How does a small protein cover a patch of methionine, valine and tyrosine side chains when charged and polar groups lie right beside it? Burying nonpolar surface releases ordered water, but burying a charge without a partner is costly. That is the problem posed by this site on a tetratricopeptide repeat protein from Enterobacteriaceae.

The target sequence, possibly one domain of the protein: MRVFYGMLGVFVFLSCTLSVRASDDYYTNLKKDANSGNALAQYKLGAMYLVVSGDYKKAFYWTNKSAIQGNSDAQNNLGLLYYYEQGVDKNIKKAGYWWGKAADAGNASAQNDLAMLYKNGLLKDARCDKIMDLLNSSAQKDFELAYLNIGNLYSTGGVLIGICTRR

The starting minibinder, 79 residues long: MTVDELLEMAKEKKDEAAQIAARIIQFIKRRLANGKNGERYKIALEYLSSFLEGYSDKKPEDRSEYLANLLFYILDEEA

This is the structural model for those sequences.
């Protein structure tokens, strides 16, 4: 979808939004807010280190601080950091713990990833109804990977409960 | 162009800036899937498409700053 420049161009030209936000001022203020304990700023700073800088140690540091304060996006990212060993030693149990927190808050990516940890036997006490509850909740938010994972359970010759356990 | 097609285009270019763009596209994809639904995500994807199509016209240092600003642009759309 193309952005039309007619009417939007009048305000965007006057505001210069993207070029003005490149400044050290934005980054300086974000660091100041994160250091002051702001969970959203900590999440954003952690995401910046993860996505742009590739500094996984700093990504873990800030993401962890934000996740502890209950930011569900940070909790999802923290699960990813533990699962992929980014800035921290790999730890599937901690990945499952933080994805569990994010999943309870309705994070669809975390719901799907947690379900896959259970399905693959990486967490204890897996039950097919739990796996399907997570995947259905994730699919309800239109998470496309969840639709694929539900379909794969069906196509592997299995009914939901019996297939997860072959029963 | 779909998000998945744009992601593939970014991955094929192989230099550092294109790889940052790919990570931003992946990040947007995950946030959209998590129920974030904002005009800024659509605008950022259009800017990323233009960035990848006009790739040779930008200096290397300008590329990294441009991409960082795109990430902050979408992060400021917090609900």
């Amino acid at each position: 979808m193309r952005v039309f420049y007619g009417m939007l161009g009048v305000f965007v030209f006057l505001s210069c939004t993207l070029s003005v936000r490149a400044s050290d001022d934005y980054y300086t203020n974000l660091k100041k807010d994160a250091n002051s304990g702001n969970a959203l700023a900590q999440y954003k700073l952690g995401a910046m280190y993860l996505v742009v800088s590739g500094d996984y140690k700093k990504a873990f540091y800030w993401t962890n601080k934000s996740a502890i304060q209950g930011n569900s996006d940070a909790q999802n990212n923290l699960g990813l950091l533990y699962y992929y060993e980014q800035g921290v030693d790999k730890n599937i149990k901690k990945a499952g713990y933080w994805w569990g927190k994010a999943a309870d808050a309705g994070n669809a990516s975390a719901q799907n990833d947690l379900a896959m940890l259970y399905k693959n036997g990486l967490l204890k006490d897996a039950r097919c109804d739990k796996i399907m509850d997570l995947l259905n909740s994730s699919a309800q938010k239109d998470f496309e990977l969840a639709y694929l994972n539900i379909g794969n359970l069906y196509s592997t010759g299995g009914v939901l409960i019996g297939i997860c356990t072959r029963r | 162009m779909t998000v998945d097609e744009l992601l593939e285009m970014a991955k094929e270019k192989k230099d550092e800036a294109a790889q940052i763009a790919a990570r931003i596209i992946q990040f947007i994809k995950r946030r959209l899937a998590n129920g974030k639904n904002g005009e800024r995500y659509k605008i950022a994807l259009e800017y990323l498409s233009s960035f990848l199509e006009g790739y040779s016209d930008k200096k290397p240092e300008d590329r990294s700053e441009y991409l960082a600003n795109l990430l902050f642009y979408i992060l400021d759309e917090e609900a």

All complexes here are computer models, so the structures and binding outcomes are predicted, not measured.

The binder meets the target mainly through its second and fourth helices. Each design makes swaps in the template, the best binder so far, beginning with the starting sequence. Residues belong to the binder unless identified as the target's.

Is complex formation favoured or disfavoured by A33L with D76N? Disfavoured, the prediction says. In the template, loop residue A33 rests on target F143, while D76 in helix 4 hydrogen-bonds to target Y26 and forms a salt bridge with target K44. Neutral asparagine cannot keep that charge pairing, and leucine may crowd the loop. The variant has no reliable placement on the target, so both explanations are inferences.

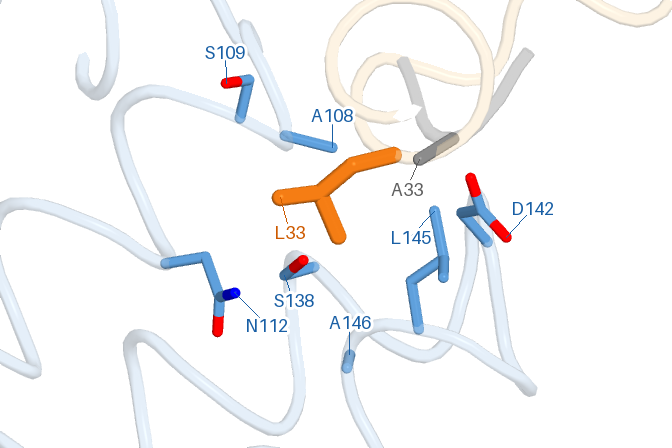
A33L near target S109, D142 and L145, with the old side chain gray, the new one orange and target residues blue. Only one of the repeated predictions is pictured each time, with dashes for its possible hydrogen bonds; the text follows the consensus of the predictions, so the two can differ.

Rank I20Y with F72S against the template: which binds more strongly? The template is predicted to. Its I20, in helix 2, touches target V52, and F72, in helix 4, lies against target Y26, L30 and M48. Small, polar serine would probably leave that patch poorly covered, but the variant's position is too uncertain to show new contacts.

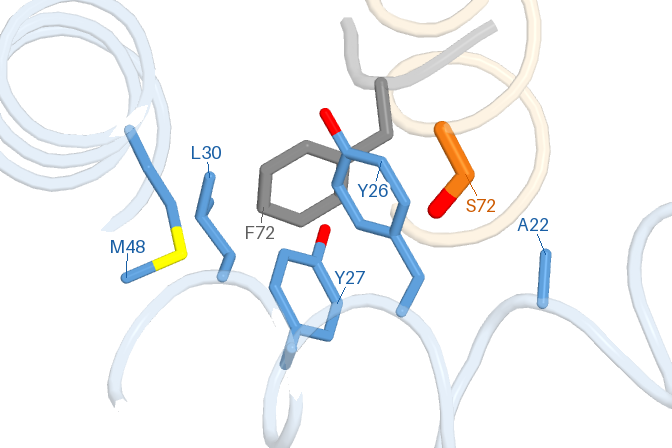
F72S beside target Y26, L30 and M48.

Does the variant with F27I and E78I bind more tightly or more loosely than the template? More loosely, in the model. F27 in helix 2 covers target A47 and V51, whereas loop residue E78 only grazes target L40. No dependable complex emerges for the variant, though the shorter isoleucine plausibly lacks the reach of the F27 ring.

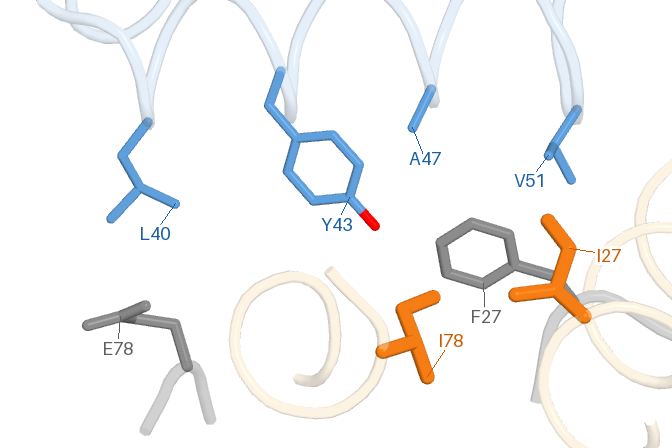
F27I and E78I laid onto the template's pose, with target L40, Y43, A47 and V51.

Weaker or stronger: the binder with L71F and F72I? Much stronger by prediction, and this design becomes the template. In helix 4, L71 touches target M48, V51 and V52; phenylalanine keeps these and reaches target A47 too. Next door, isoleucine retains target Y26 and M48 while trading target L30 for S23.

The binder shifts, bringing L75 onto target A47 and M48 and away from target Y43. F27 leaves target A47, and D76 no longer leans on target Y26. Moving the ring one position along the helix seems to fit this nonpolar surface better, although neither swap can claim the gain alone.

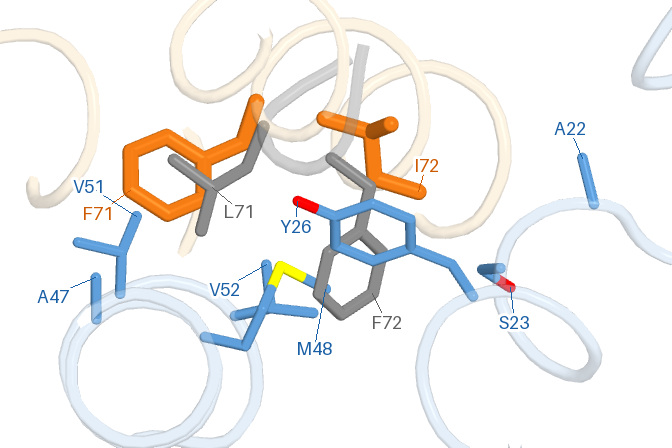
L71F and F72I with target S23, Y26, A47, M48, V51 and V52.

Does binding rise after F27M and Y47F? No, predicted binding falls sharply. Methionine still meets target V51, as F27 does. Y47 in helix 3 has no lasting target contact, and its replacement merely brushes target V10 as the binder moves. A flexible chain may brace the interface less well than a ring, but the contacts do not explain so large a loss.

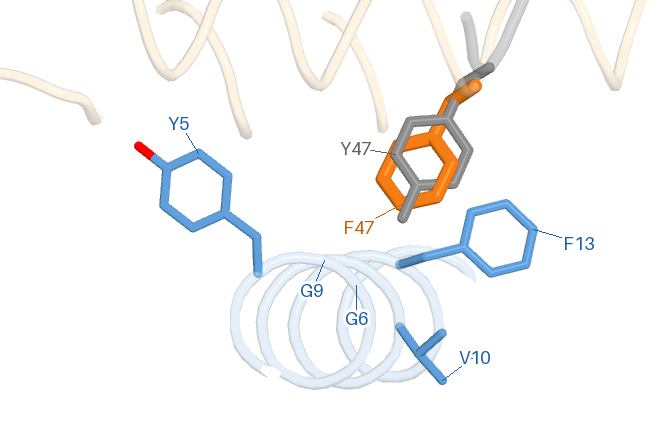
Y47F near target G9, V10 and F13.

Do R23Y and A33I hurt binding? Yes, they are predicted to hurt it badly. R23 in helix 2 lies along target V51 and hydrogen-bonds to its backbone; tyrosine keeps the contact but loses the bond. I33 touches target F143, as alanine does. The binder repositions, separating F27 from target V51 and L75 from target A47, which suggests that arginine helps hold the helices in register.

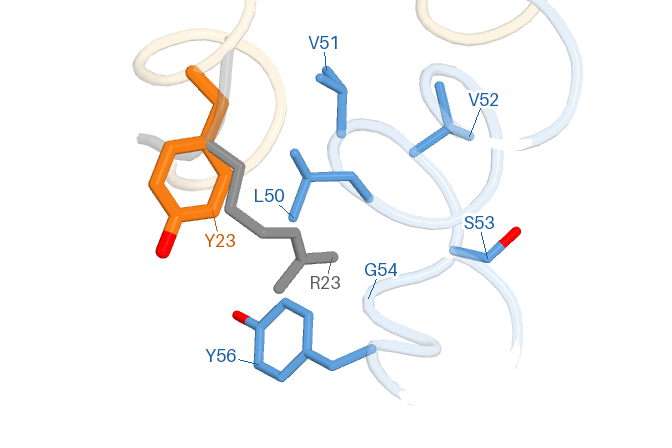
R23Y beside target L50, V51, V52 and Y56.

Do I20D and I43V favour or disfavour complex formation? They strongly disfavour it in the calculation, which finds no trustworthy arrangement of the pair. I20 sits against target V52, where aspartate would put a charge beside a hydrocarbon side chain. I43 in helix 3 makes no regular target contact, though shortening it could disturb the binder's own packing.

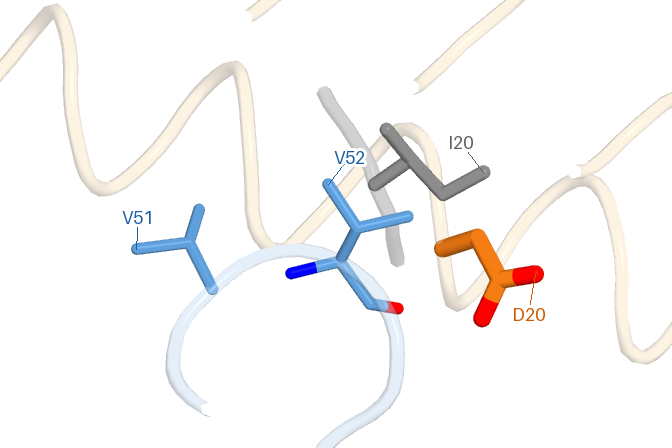
I20D beside target V51 and V52.

Which binds more strongly, the template or the design with N34A and Y47K? Neither; their predicted binding looks equivalent, and the template stays. Loop residue N34 only skims target K141 and D142, and after a shift in pose alanine rests on target S109. Position 47 has no stable target partner as either tyrosine or lysine. Neither original side chain appears essential.

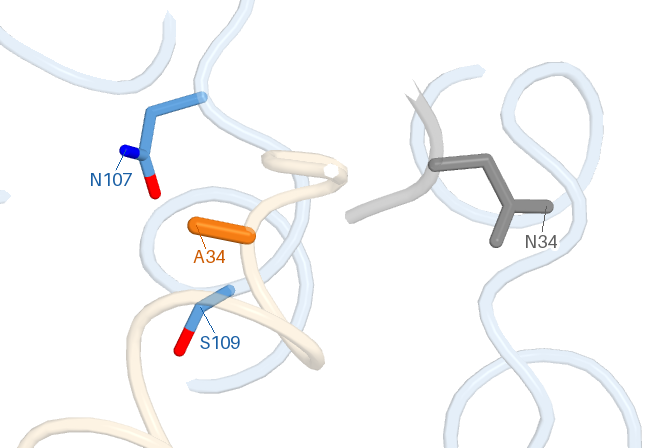
N34A with target N107 and S109, the old binder laid onto the new pose.

With L70Y and I72H, does the binder hold the target more tightly or more loosely? Far more loosely, according to the model. I72 contacts target S23, Y26 and M48, but histidine keeps only the tyrosine. Position 70, also in helix 4, has no consistent target contact either way. The shifted binder brings F27 onto target A47 and A68 onto target V52, yet loses the hydrogen bond from E65 to target S23. A polar ring may be a poor cover for target M48.

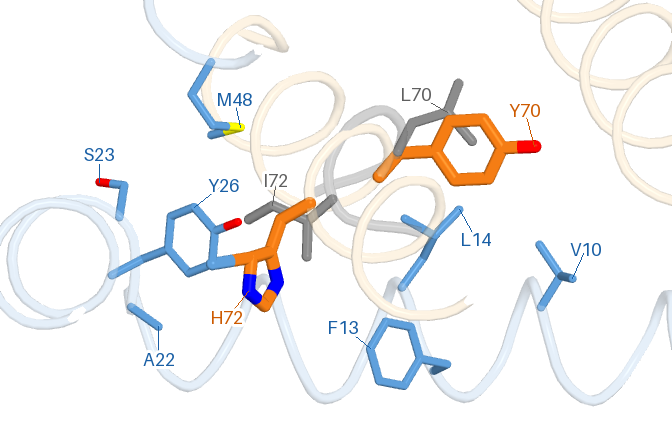
I72H and L70Y with target F13, S23, Y26 and M48.

Is the binder weaker or stronger with R23G and L32Y? Weaker, as modelled. Glycine gives up arginine's hydrogen bond to the backbone of target V51 and scarcely reaches that residue. In the loop, tyrosine loses L32's faint contact with target F143 and E144. I24 and F27 also come off target V51 as the binder moves, again consistent with R23 steadying helix 2.

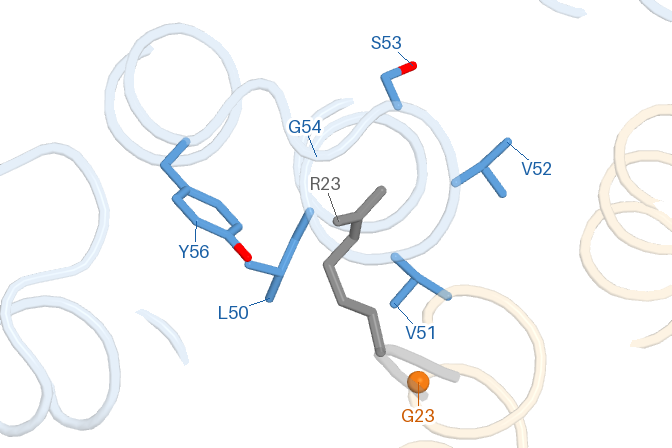
R23G beside target V51, V52, S53 and G54.

Determine whether binding rises after L32I and I72F. No, it is predicted to fall steeply. The restored phenylalanine touches target S23, Y26 and M48, just as isoleucine does, while I32 loses leucine's light contact with target F143 and E144. The pose changes: Y47 meets target L14, and new hydrogen bonds join N69 to target S23 and the E78 backbone to target K44. However, E65 loses its bond to target S23, and L75 leaves target A47. Adjacent rings at 71 and 72 may be too bulky, though L32I could contribute.

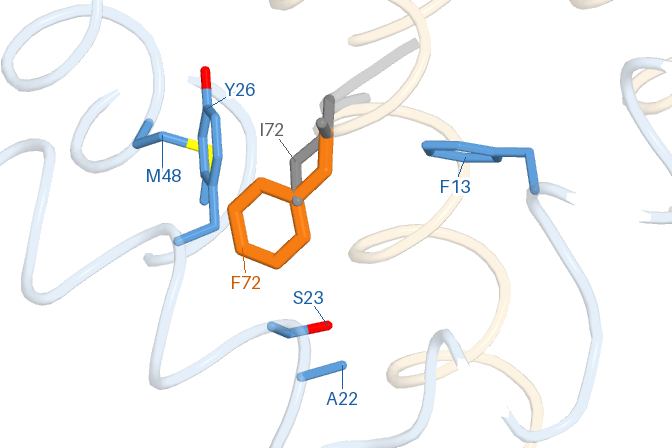
I72F beside target S23, Y26 and M48.

Is binding hurt by G54A with L75F? Yes, severely, in the prediction. Position 54 in helix 3 has no settled target contact before or after. L75 in helix 4 nestles against target K44, A47 and M48. Phenylalanine, in a shifted pose, exchanges target M48 for Y43 and hydrogen-bonds through its backbone to target K44. Those additions apparently do not compensate, perhaps because leucine's shape fits better.

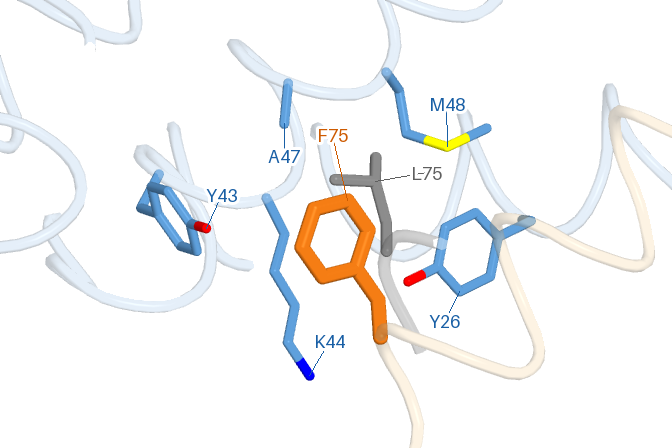
L75F among target Y43, K44, A47 and M48.

Is the complex favoured or disfavoured by F71Y with Y73F? Heavily disfavoured, the model indicates. Y71 keeps phenylalanine's partners, target A47, M48, V51 and V52, and position 73 in helix 4 gains a contact with target V12. Yet the binder moves, and I24 and F27 lose target V51. The added hydroxyl at 71 may be awkward to bury in such nonpolar surroundings.

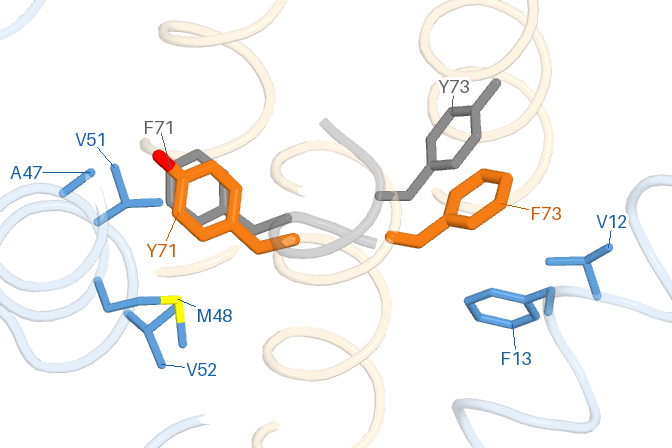
F71Y and Y73F with target V12, A47, M48, V51 and V52.

Rank I20Y with R30Y against the template: which binds more strongly? The template, by a wide predicted margin. Y20 keeps target V52 and adds target S53. R30 in helix 2 lies against target L80 and bonds through its backbone to target S109; tyrosine also hydrogen-bonds to that serine but leans on target F143 instead.

In the altered pose, Y47 reaches target V20 and I72 reaches target Y27 and L30. Meanwhile I24 loses target V51, L75 loses target M48, and E65 loses its bond to target S23. The new rings may pull the binder away from its central contacts.

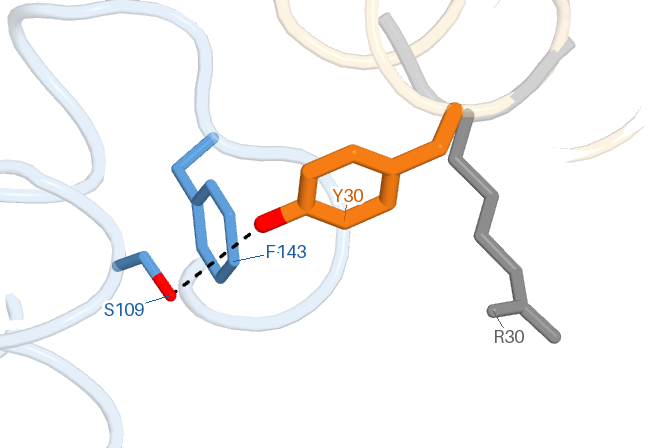
R30Y with target S109 and F143, the old binder laid onto the new pose.

Does the variant with L67A and N69Q bind more tightly or more loosely than the template? More tightly, by prediction, so both swaps are kept. Both lie in helix 4. Position 67 has no persistent target contact as leucine or alanine; N69 brushes target A22 and S23, and glutamine brushes only the former. Elsewhere, A68 gains target V52 and L75 gains target Y43. The swapped residues' own contacts do not explain the improvement, which may come from the helix seating more closely.

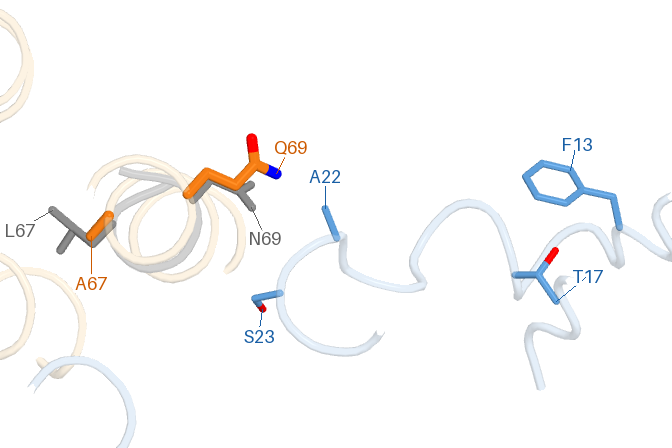
N69Q and L67A near target F13, T17, A22 and S23.

The best design overall carries L67A, N69Q, L71F and F72I, and is predicted to bind far better than the starting binder.

Its sequence: MTVDELLEMAKEKKDEAAQIAARIIQFIKRRLANGKNGERYKIALEYLSSFLEGYSDKKPEDRSEYAAQLFIYILDEEA

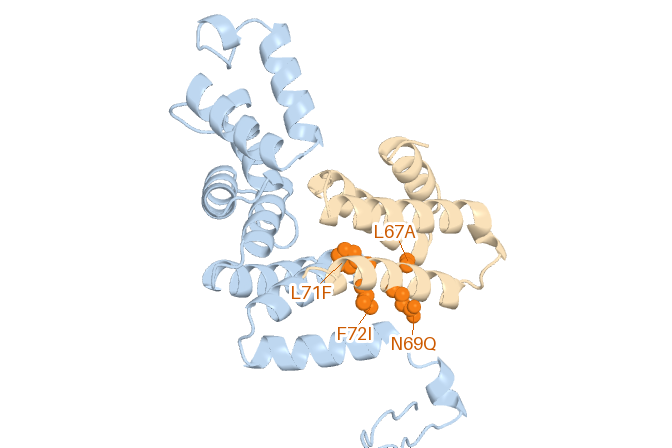
The whole final complex, with the target pale blue, the binder pale orange and side chains that differ from the start as orange spheres.

For this target, the predictions favour a closely fitted nonpolar face over its A47, M48, V51 and V52. Helix 4 supplies a ring without a hydroxyl at 71 and branched aliphatic side chains at 72 and 75, supported by a small A68. Helix 2 covers the target's two valines with I20, I24 and F27.

Around that centre, the favoured design uses charged side chains with specific partners. R23 hydrogen-bonds to the backbone of target V51 and V52, E65 bonds to target A22 and S23, D76 pairs with target K44, and R30 lies along target L80 and Y84.

Because the swaps come in pairs, rules for single positions remain inferences. With that caution, the predictions favour keeping those polar links and F27, avoiding polar groups at 20, 71 and 72, and avoiding further rings at 72 or 75 once F71 is present. Extra contacts at the rim seem a poor trade for a snug fit on target M48 and V51.